Designing a minibinder against a jacalin-type lectin domain

The target is a jacalin-type lectin domain-containing protein from Musaceae, the banana family, possibly one domain of a longer chain.

Target sequence: MVWKNESQTGEVFIKIGPHGTTNGDEWDDGCLDGVREIFIWHNSTVCSLQFVYDSAGQPVLSDRHGAEDGVNFDTIELEYPSEYLTGLRGQTRRFHGFLTSLMFFSNKRSFGPFGYWEDDREADFQWKVMGDKICGFFGRAQPSYLTAVGIHLRALPKTS

The 74-residue minibinder starts as: FDLVRYEGMLKYLKKILKIFKKSGSLYFRNPSGGDFYPERIDKEGVEEAIRKAKEILKKAKKSERAKRRRKRRR

This is the structural model for those sequences.
């Protein structure tokens, strides 16, 4: 099965990030039709993420990015397609910059924080998507943990 | 601990099965590089893994209870 790129309607694909460290290997899920679910493993950091995307109406499971067994496992199940991701926020550890916590947002609600969120500090990064769609993720990971996360956007052209 | 690992694994496998039941299928995106190559996930394999995880958890919980009883008698 081969998945098509954007249509002739002029959709624009944008990458934002990644935010985190330069340690670890790059991973990139690409841009699919949408995000259905997010699986998060975490303790005092965000250990790994795995996504369930939509592609042509089919649920598609990504690789698990990062890894650490024996930690908290949480899931986000969006009411896809009417519920969709509109943003995320995160914190990193001072000096080293690796991810300690994430929050996800949909058009209906917020999820998280996952990992360890320092309440006395602002987010170290925050991405809000106004009208565009988060359609995929990329980042960096080591065998034991997630080191950076970024997003793919599918933007519709401005029209009248 | 082994118990936390298996409890997490069971929760994960049940979630995978739920998606399969809801959608009739679940595909795996091949790793690395952004190239997409879907492979259909084996539902029967997931169901067997769930059964095995439940057995491991049941035995581990039974063993842990027995250890606590022996500790108290000392």
């Amino acid at each position: 099965m081969v998945w098509k790129n954007e249509s002739q309607t002029g959709e624009v694909f944008i990458k934002i990030g990644p935010h985190g460290t330069t340690n670890g290997d790059e991973w990139d899920d690409g841009c699919l039709d949408g995000v259905r679910e997010i699986f998060i493993w975490h303790n005092s950091t965000v250990c790994s993420l795995q996504f369930v995307y939509d592609s042509a109406g089919q649920p598609v499971l990504s690789d698990r990015h990062g890894a650490e067994d024996g930690v908290n496992f949480d899931t986000i199940e969006l009411e896809y397609p009417s519920e969709y991701l509109t943003g995320l926020r995160g914190q990193t550890r001072r000096f080293h910059g690796f991810l300690t916590s994430l929050m996800f947002f949909s058009n209906k609600r917020s999820f998280g924080p996952f990992g360890y969120w320092e309440d006395d500090r602002e987010a170290d990064f925050q991405w809000k998507v106004m009208g565009d769609k988060i359609c995929g993720f990329f980042g960096r990971a080591q065998p034991s943990y997630l080191t950076a996360v970024g997003i793919h956007l599918r933007a519709l052209p401005k029209t009248s | 601990f082994d118990l936390v690992r298996y409890e997490g694994m069971l929760k994960y496998l049940k979630k995978i099965l739920k998606i399969f039941k809801k959608s009739g299928s679940l595909y795996f995106r091949n790793p690395s590089g952004g190239d997409f190559y879907p492979e259909r996930i084996d539902k029967e394999g997931v169901e067997e893994a769930i059964r095995k995880a439940k057995e491991i958890l049941k035995k581990a919980k039974k063993s842990e209870r027995a250890k606590r009883r022996r500790k108290r008698r000392r």

The site lies mainly on target strands and includes aromatic F39, W41 and F73, acidic E37 and E77, and a stretch from Q58 to L61. The binder meets it with its first helix and the following loop. All structures and outcomes here are unverified model predictions, not measurements. Substitutions are always in the binder, and each mutant is built on and compared with the current lead, the best design so far.

Mutant 1. Binder R5 forms a salt bridge with target D69, K15 with target E37 and E77, and K18 with target E77, while R29 pairs backbones with target L61. Would R5K+K15P+K18L+R29A be a stronger or a weaker candidate? Prediction: Much weaker, it seems. The model cannot place this mutant reliably. Proline may disrupt the helix, and charged partners for the target's acids disappear, but no single cause is isolated.

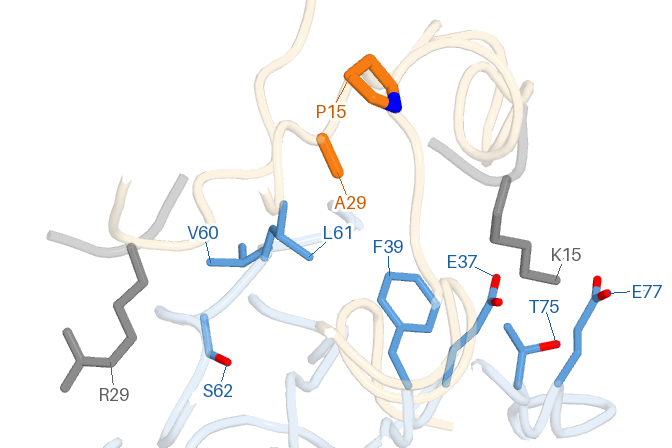
R29A and K15P, laid onto the earlier design's pose near target E37, V60, L61 and E77, with old side chains gray, new ones orange and target residues blue. These views use one predicted model apiece and draw its polar contacts as dashes; the description keeps to bonds found in a majority of the models.

Mutant 2. Binder I19 rests against target E37 and P59. Is I19L likely to strengthen binding? Prediction: No, it probably weakens it. Leucine trades those neighbors for target V52. Isoleucine branches closer to the backbone, a shape that may fit this spot better.

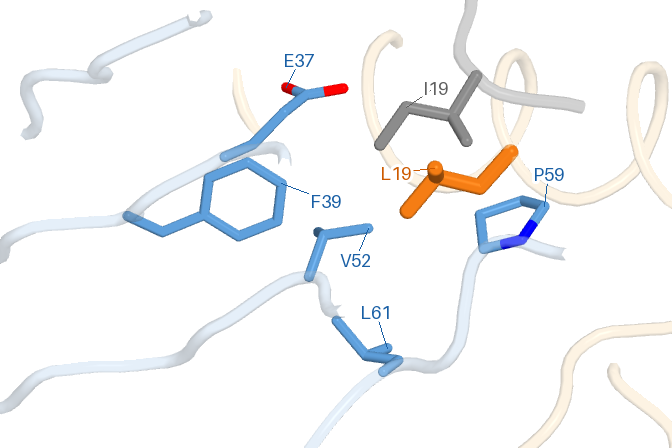
I19L with target E37, F39, V52, P59 and L61.

Mutant 3. Binder G8, in the first helix, only grazes target F73. Does G8L retain less affinity than the current lead? Prediction: No, it holds more. Leucine reaches target V71, plausibly filling space that glycine leaves empty, and it also suits a helix better. G8L is carried forward.

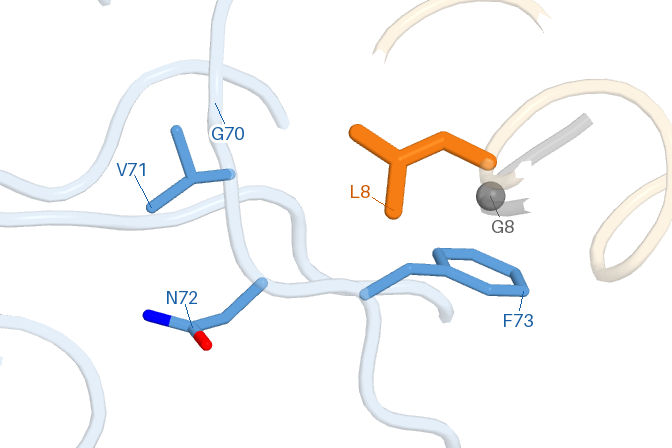
G8L with target G70, V71, N72 and F73.

Mutant 4. With L8 in place, binder I19 still lies against target E37 and P59. If we make I19L here, do we lose affinity? Prediction: Yes, affinity falls. Leucine only brushes target E37, F39 and V52, and binder L26 loses contact with target L61. Again, the branching seems to matter.

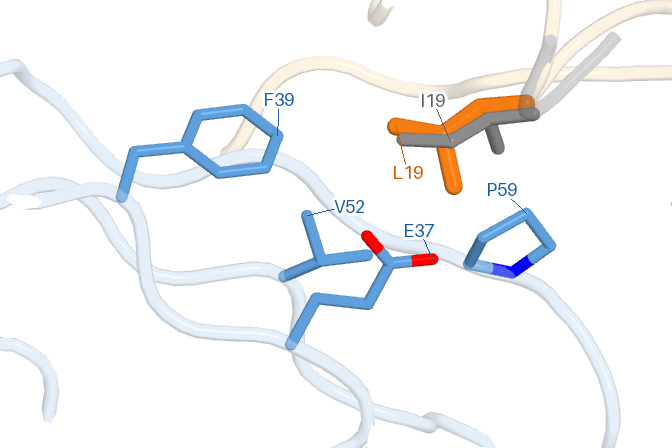
I19L with target E37, F39, V52 and P59.

Mutant 5. Binder K18 makes a salt bridge with target E77, and S23 touches target P59. Would K18F+S23R bind more strongly or more weakly? Prediction: More weakly, it seems. Phenylalanine hardly reaches the glutamate, and arginine keeps the proline contact but brings positive charge near target R36. Either the lost attraction or the new repulsion could be responsible.

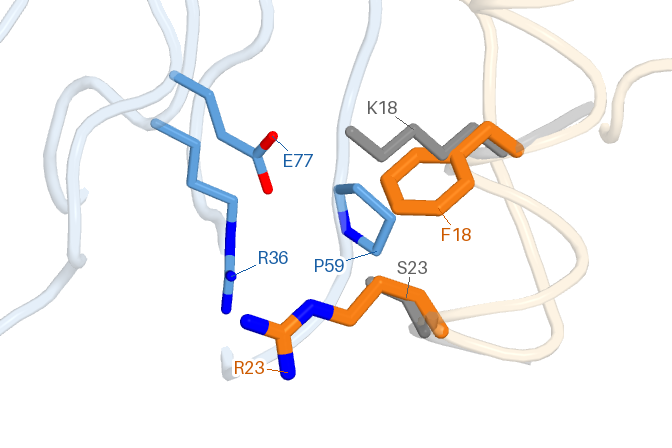
S23R and K18F with target R36, P59 and E77.

Mutant 6. Binder L8 touches target V71, K22 forms a salt bridge with target E77, S25 hydrogen-bonds to target Q58, and Y27 pairs backbones with target P59 and L61. Is L8H+K22M+S25D+Y27F likely to strengthen binding? Prediction: No, it probably weakens it greatly. Histidine hydrogen-bonds to the backbone of target V71 and F73, but the salt bridge, the Q58 bond and the P59 pairing vanish. Those losses may outweigh the gain.

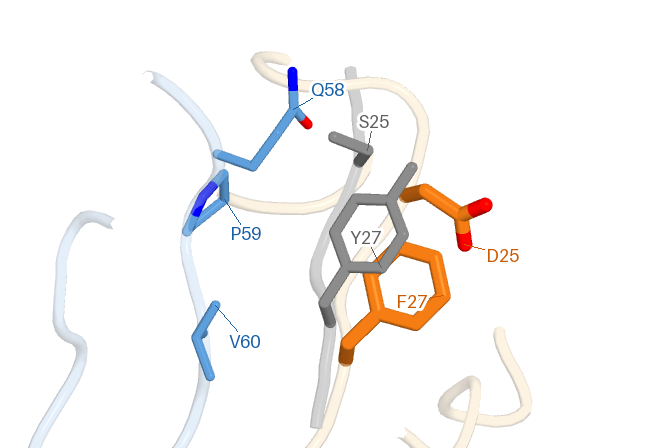
Y27F and S25D with target Q58, P59 and V60.

Mutant 7. Binder I19 and S23 meet target P59, F28 lies on target L61 and D63, and P31 skims target D63. Does I19F+S23D+F28Y+P31R retain less affinity than the current lead? Prediction: Yes, far less. Y28 and the backbone of R31 hydrogen-bond to target D63, and F19 adds target V52. However, D23 loses contact, and the bonds from binder K22 to target E77, S25 to target Q58 and Y27 to target P59 break. The loop may be sitting less well.

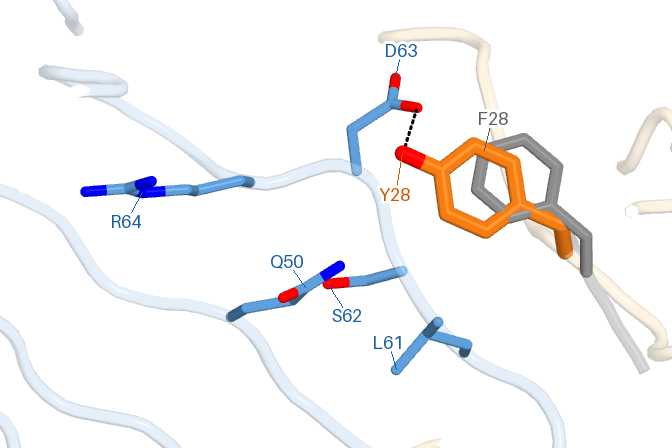
F28Y with target Q50, L61, S62, D63 and R64.

Mutant 8. In the binder's loop, L26 touches target P59 and L61, Y27 target Q58, F28 target L61 and D63, and R29 target D29 and V60. If we make L26F+Y27K+F28M+R29M, do we lose affinity? Prediction: Yes, affinity falls. M29 extends to target L32, Y53 and S62, and backbone pairing survives, but M28 scarcely meets target L61, which binder I41 also leaves. Poorer coverage of that leucine is one possible cause.

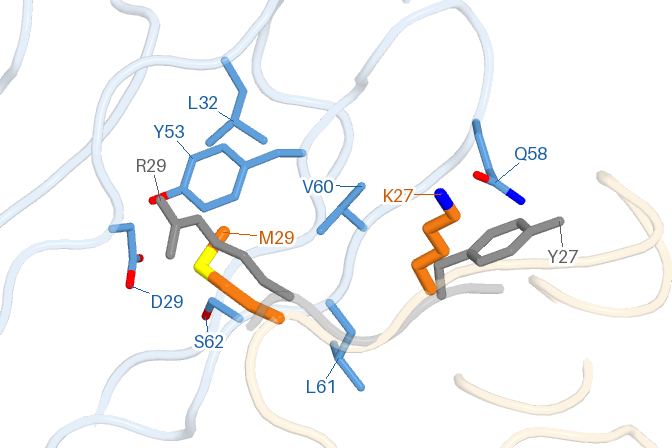
R29M and Y27K with target D29, L32, Y53, Q58, V60 and S62.

Mutant 9. Binder Y12 sits among target F39, W41 and F73 and hydrogen-bonds to target Q50. K15 bridges target E37 and E77, L26 covers target P59 and L61, and R29 meets target D29 and V60. Would Y12W+K15Q+L26M+R29M be a stronger or a weaker candidate? Prediction: Stronger, it seems. Tryptophan keeps the aromatic neighbors and the Q50 bond, and glutamine hydrogen-bonds to the glutamates. M26 adds target V52, M29 adds target L32, Y53 and S62, and binder L8 gains target D69, N72 and F73. Broader packing probably helps, though the credit is shared. All four substitutions are kept.

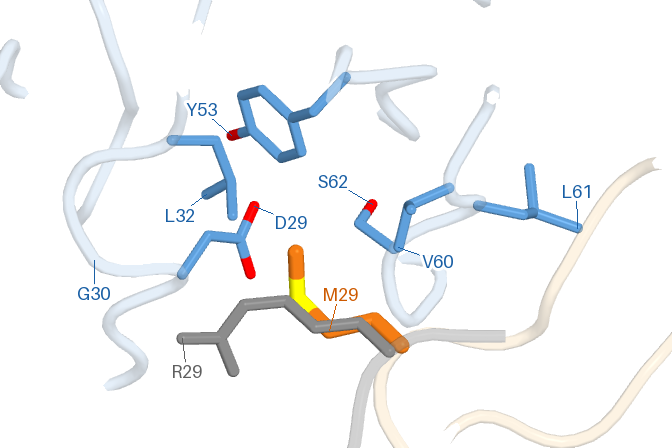
R29M with target D29, L32, Y53, V60, L61 and S62.

Mutant 10. Binder M9 has no lasting contact with the target, while Y27 leans on target Q58 and pairs backbones with target P59 and L61. Is M9R+Y27K likely to strengthen binding? Prediction: Yes, likely. R9 also makes no lasting contact, and K27 keeps only the backbone pairing. Binder F36 gains target W41, while other packing is lost. The contacts give no clear explanation, though added positive charge might suit this acidic site. Both substitutions join the current lead.

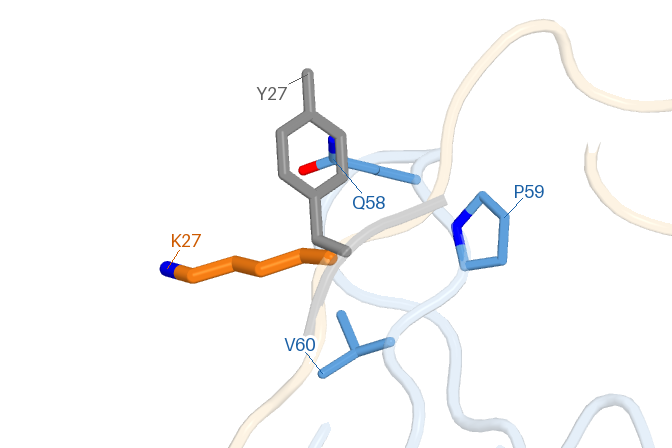
Y27K with target Q58, P59 and V60.

Mutant 11. Binder S23, at the end of the first helix, touches target P59. Does S23N retain less affinity than the current lead? Prediction: No, it retains about the same. Asparagine keeps that contact and hydrogen-bonds to target R36, a bond that may be worth little if water can compete for it. Serine stays.

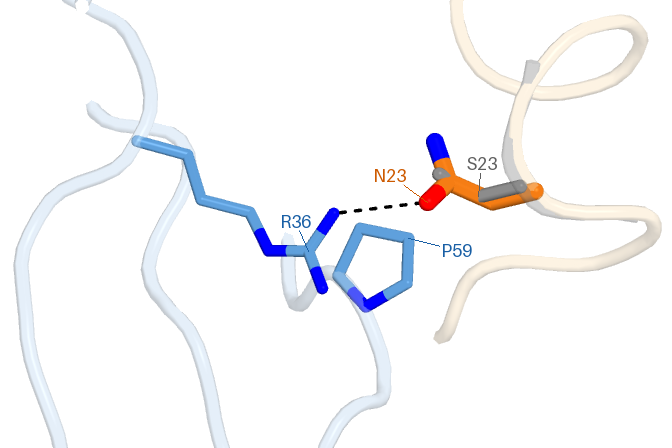
S23N with target R36 and P59.

Mutant 12. Binder R5 forms a salt bridge with target D69, though it lies near the positive target R64. Binder R68, in the second helix, has no steady partner on the target. If we make R5F+R68G, do we lose affinity? Prediction: Yes, affinity falls. F5 settles against target E68, which also forms a salt bridge with binder R9. Losing the D69 bridge may be costly, but glycine could also loosen the second helix.

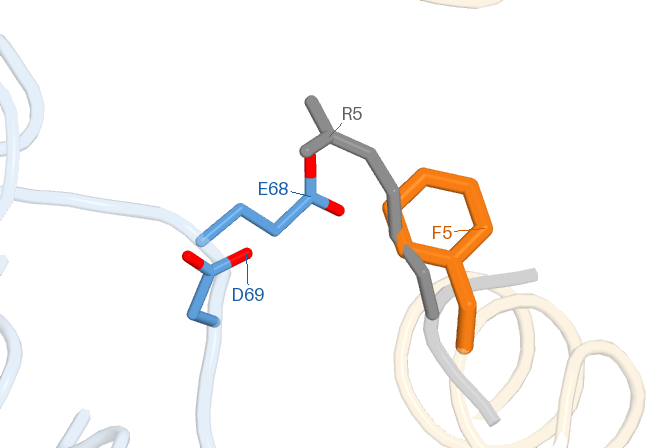
R5F with target E68 and D69.

Mutant 13. Binder Q15 hydrogen-bonds to target E37 and E77, and binder Y37 to target Q50. Would Q15E+Y37F bind more strongly or more weakly? Prediction: More weakly, it seems. E15 puts negative charge beside target E37, and F37 lacks the hydroxyl that bonds to Q50. Both are plausible penalties, even though binder K22 regains its salt bridge with target E77.

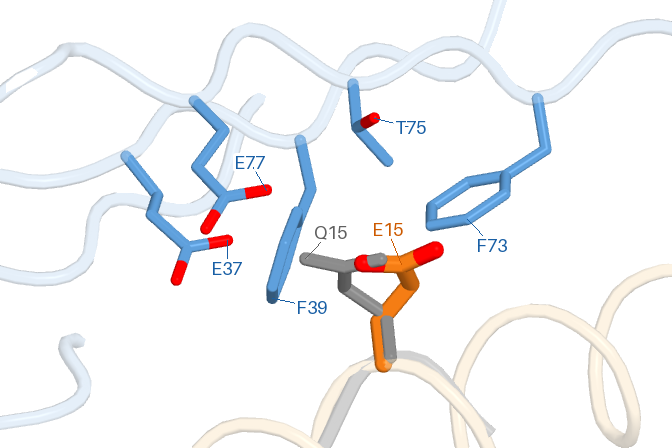
Q15E with target E37, F39, F73, T75 and E77.

Mutant 14. Binder F28 lies against target L61. Is F28Q likely to strengthen binding? Prediction: No, it probably weakens it. Glutamine makes only glancing contact, and binder F36 slips off target W41. A nonpolar ring presumably covers the leucine better than a flexible amide does.

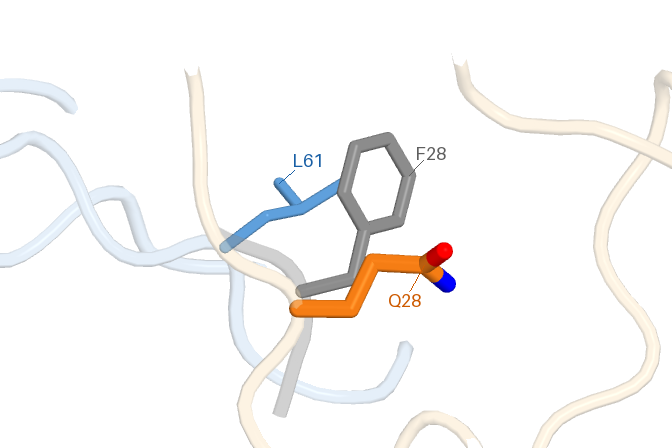
F28Q with target L61.

Mutant 15. Binder W12 nestles among target F39, W41 and F73 and hydrogen-bonds to target Q50. Does W12F retain less affinity than the current lead? Prediction: Yes, it retains less. Phenylalanine touches all these residues but cannot form the hydrogen bond. Tryptophan's larger ring, its NH group, or both appear to matter.

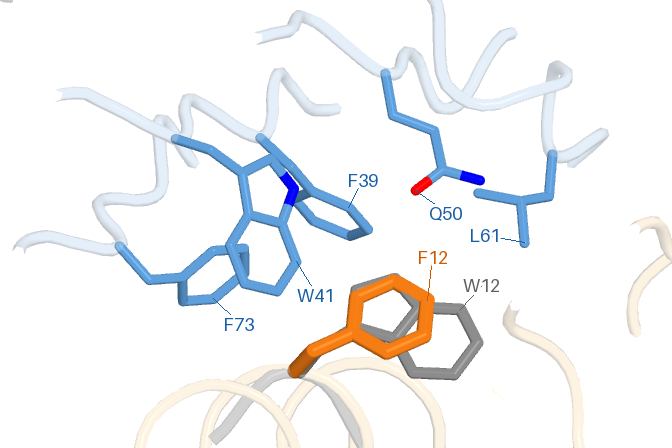
W12F with target F39, W41, Q50, L61 and F73.

Mutant 16. Binder W12 occupies that aromatic patch, and K27 pairs backbones with target P59 and L61. If we make W12L+K27D, do we lose affinity? Prediction: Yes, affinity falls. Leucine meets the aromatics without bonding to target Q50, while binder I16 leaves target F39 and binder F36 leaves target W41. D27 keeps the pairing and adds target Q58 and V60. An underfilled patch could explain the result, as could the charge reversal.

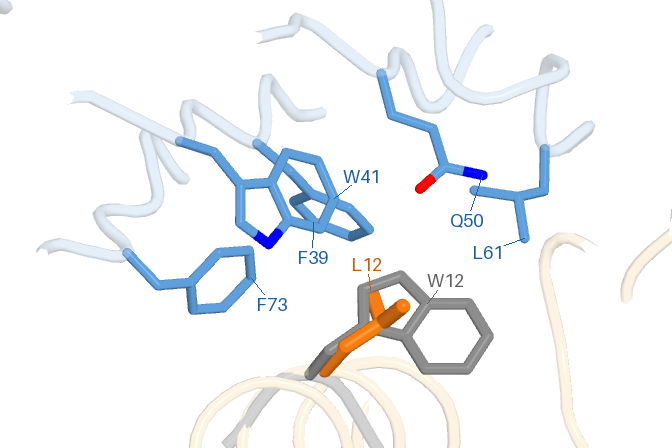
W12L with target F39, W41, Q50, L61 and F73.

Mutant 17. Binder W12 hydrogen-bonds to target Q50, and Q15 to target E37 and E77. F28 covers target L61, and F36 meets target W41 and R64. Would W12F+Q15H+F28E+F36D be a stronger or a weaker candidate? Prediction: Weaker, it seems. Histidine preserves the bonds to the glutamates, but F12 drops the Q50 bond, E28 barely reaches the surface and D36 disengages. Acids seem poor replacements for these rings, although W12F alone already costs predicted affinity.

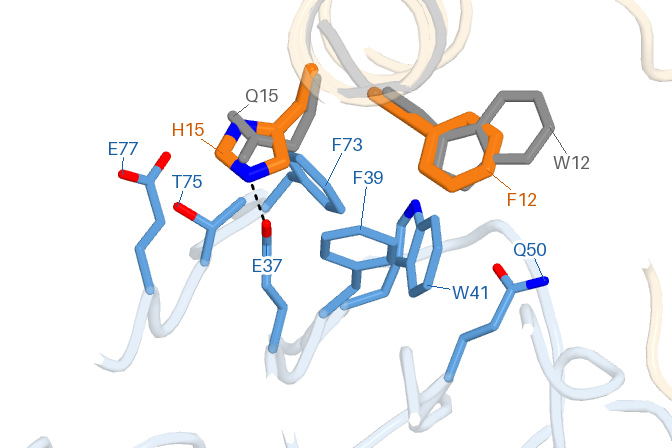
W12F and Q15H with target E37, F39, W41, Q50, F73 and E77.

Mutant 18. Binder R5 and K18 form salt bridges with target D69 and E77, respectively, while W12 and F36 both touch target W41. Is R5S+W12D+K18L+F36E likely to strengthen binding? Prediction: No, it probably weakens it greatly. The binder shifts position, S5, L18 and E36 make no lasting contact, and D12 keeps only target W41 and F73. Placing a charge among aromatics while removing salt bridges probably undermines the fit.

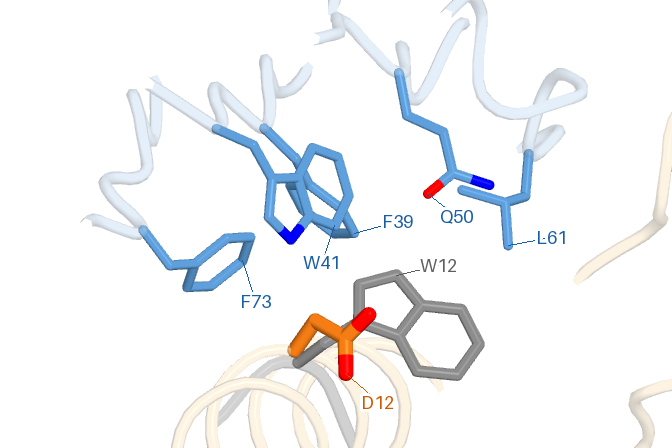
W12D with target F39, W41, Q50, L61 and F73.

Mutant 19. Binder K27 holds target P59 and L61 through its backbone. Does K27H retain less affinity than the current lead? Prediction: Yes, it retains less. Histidine keeps the pairing and adds contact with target Q58 and V60, while binder F36 loses target W41 and binder R9 bridges to target E68. These changes do not settle the cause, though lysine's positive charge may be useful.

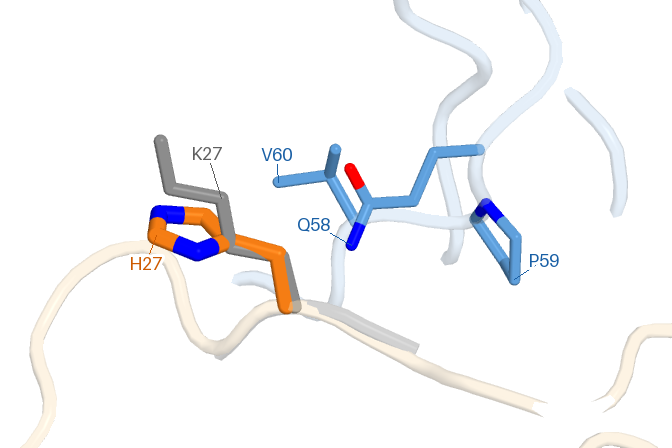
K27H with target Q58, P59 and V60.

The best design overall is mutant 10, carrying G8L+M9R+Y12W+K15Q+L26M+Y27K+R29M. It is predicted to be a far better candidate than the starting design, with a confidently modelled interface.

Final sequence: FDLVRYELRLKWLKQILKIFKKSGSMKFMNPSGGDFYPERIDKEGVEEAIRKAKEILKKAKKSERAKRRRKRRR

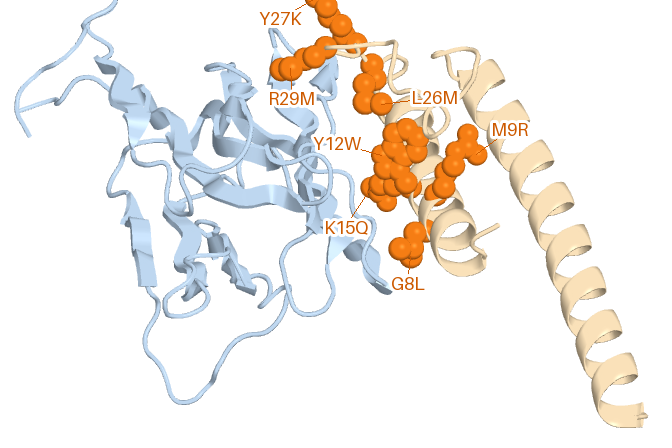
The whole final complex, with the target pale blue, the binder pale orange and the side chains that differ from the start as orange spheres.

What does this target want from a binder? Along the first helix, the predictions favor leucine at position 8 against target V71 and F73, and at 12 a large aromatic that can hydrogen-bond, with tryptophan meeting target F39, W41, F73 and Q50. They favor isoleucine over leucine at 19. The best design also offers a hydrogen-bond donor at 15 to target E37 and E77, and positive charges at 5 and 18 to target D69 and E77, though these are never tested singly. Position 23 accepts serine or asparagine.

In the binder's loop, the predictions favor backbone pairing from positions 27 and 29 to target P59 and L61, lysine over histidine at 27, and phenylalanine at 28 over target L61. Methionines at 26 and 29 supply nonpolar packing as part of a successful group of substitutions, while binder F36 meets target W41 and binder Y37 bonds to target Q50.

The predictions discourage smaller side chains at 12 and glutamine at 28. On evidence from combined substitutions only, they also argue against proline in the first helix, acids in place of interface aromatics, and like charges beside target E37 or R36. Added contacts alone do not ensure higher predicted affinity, particularly when existing ones are lost.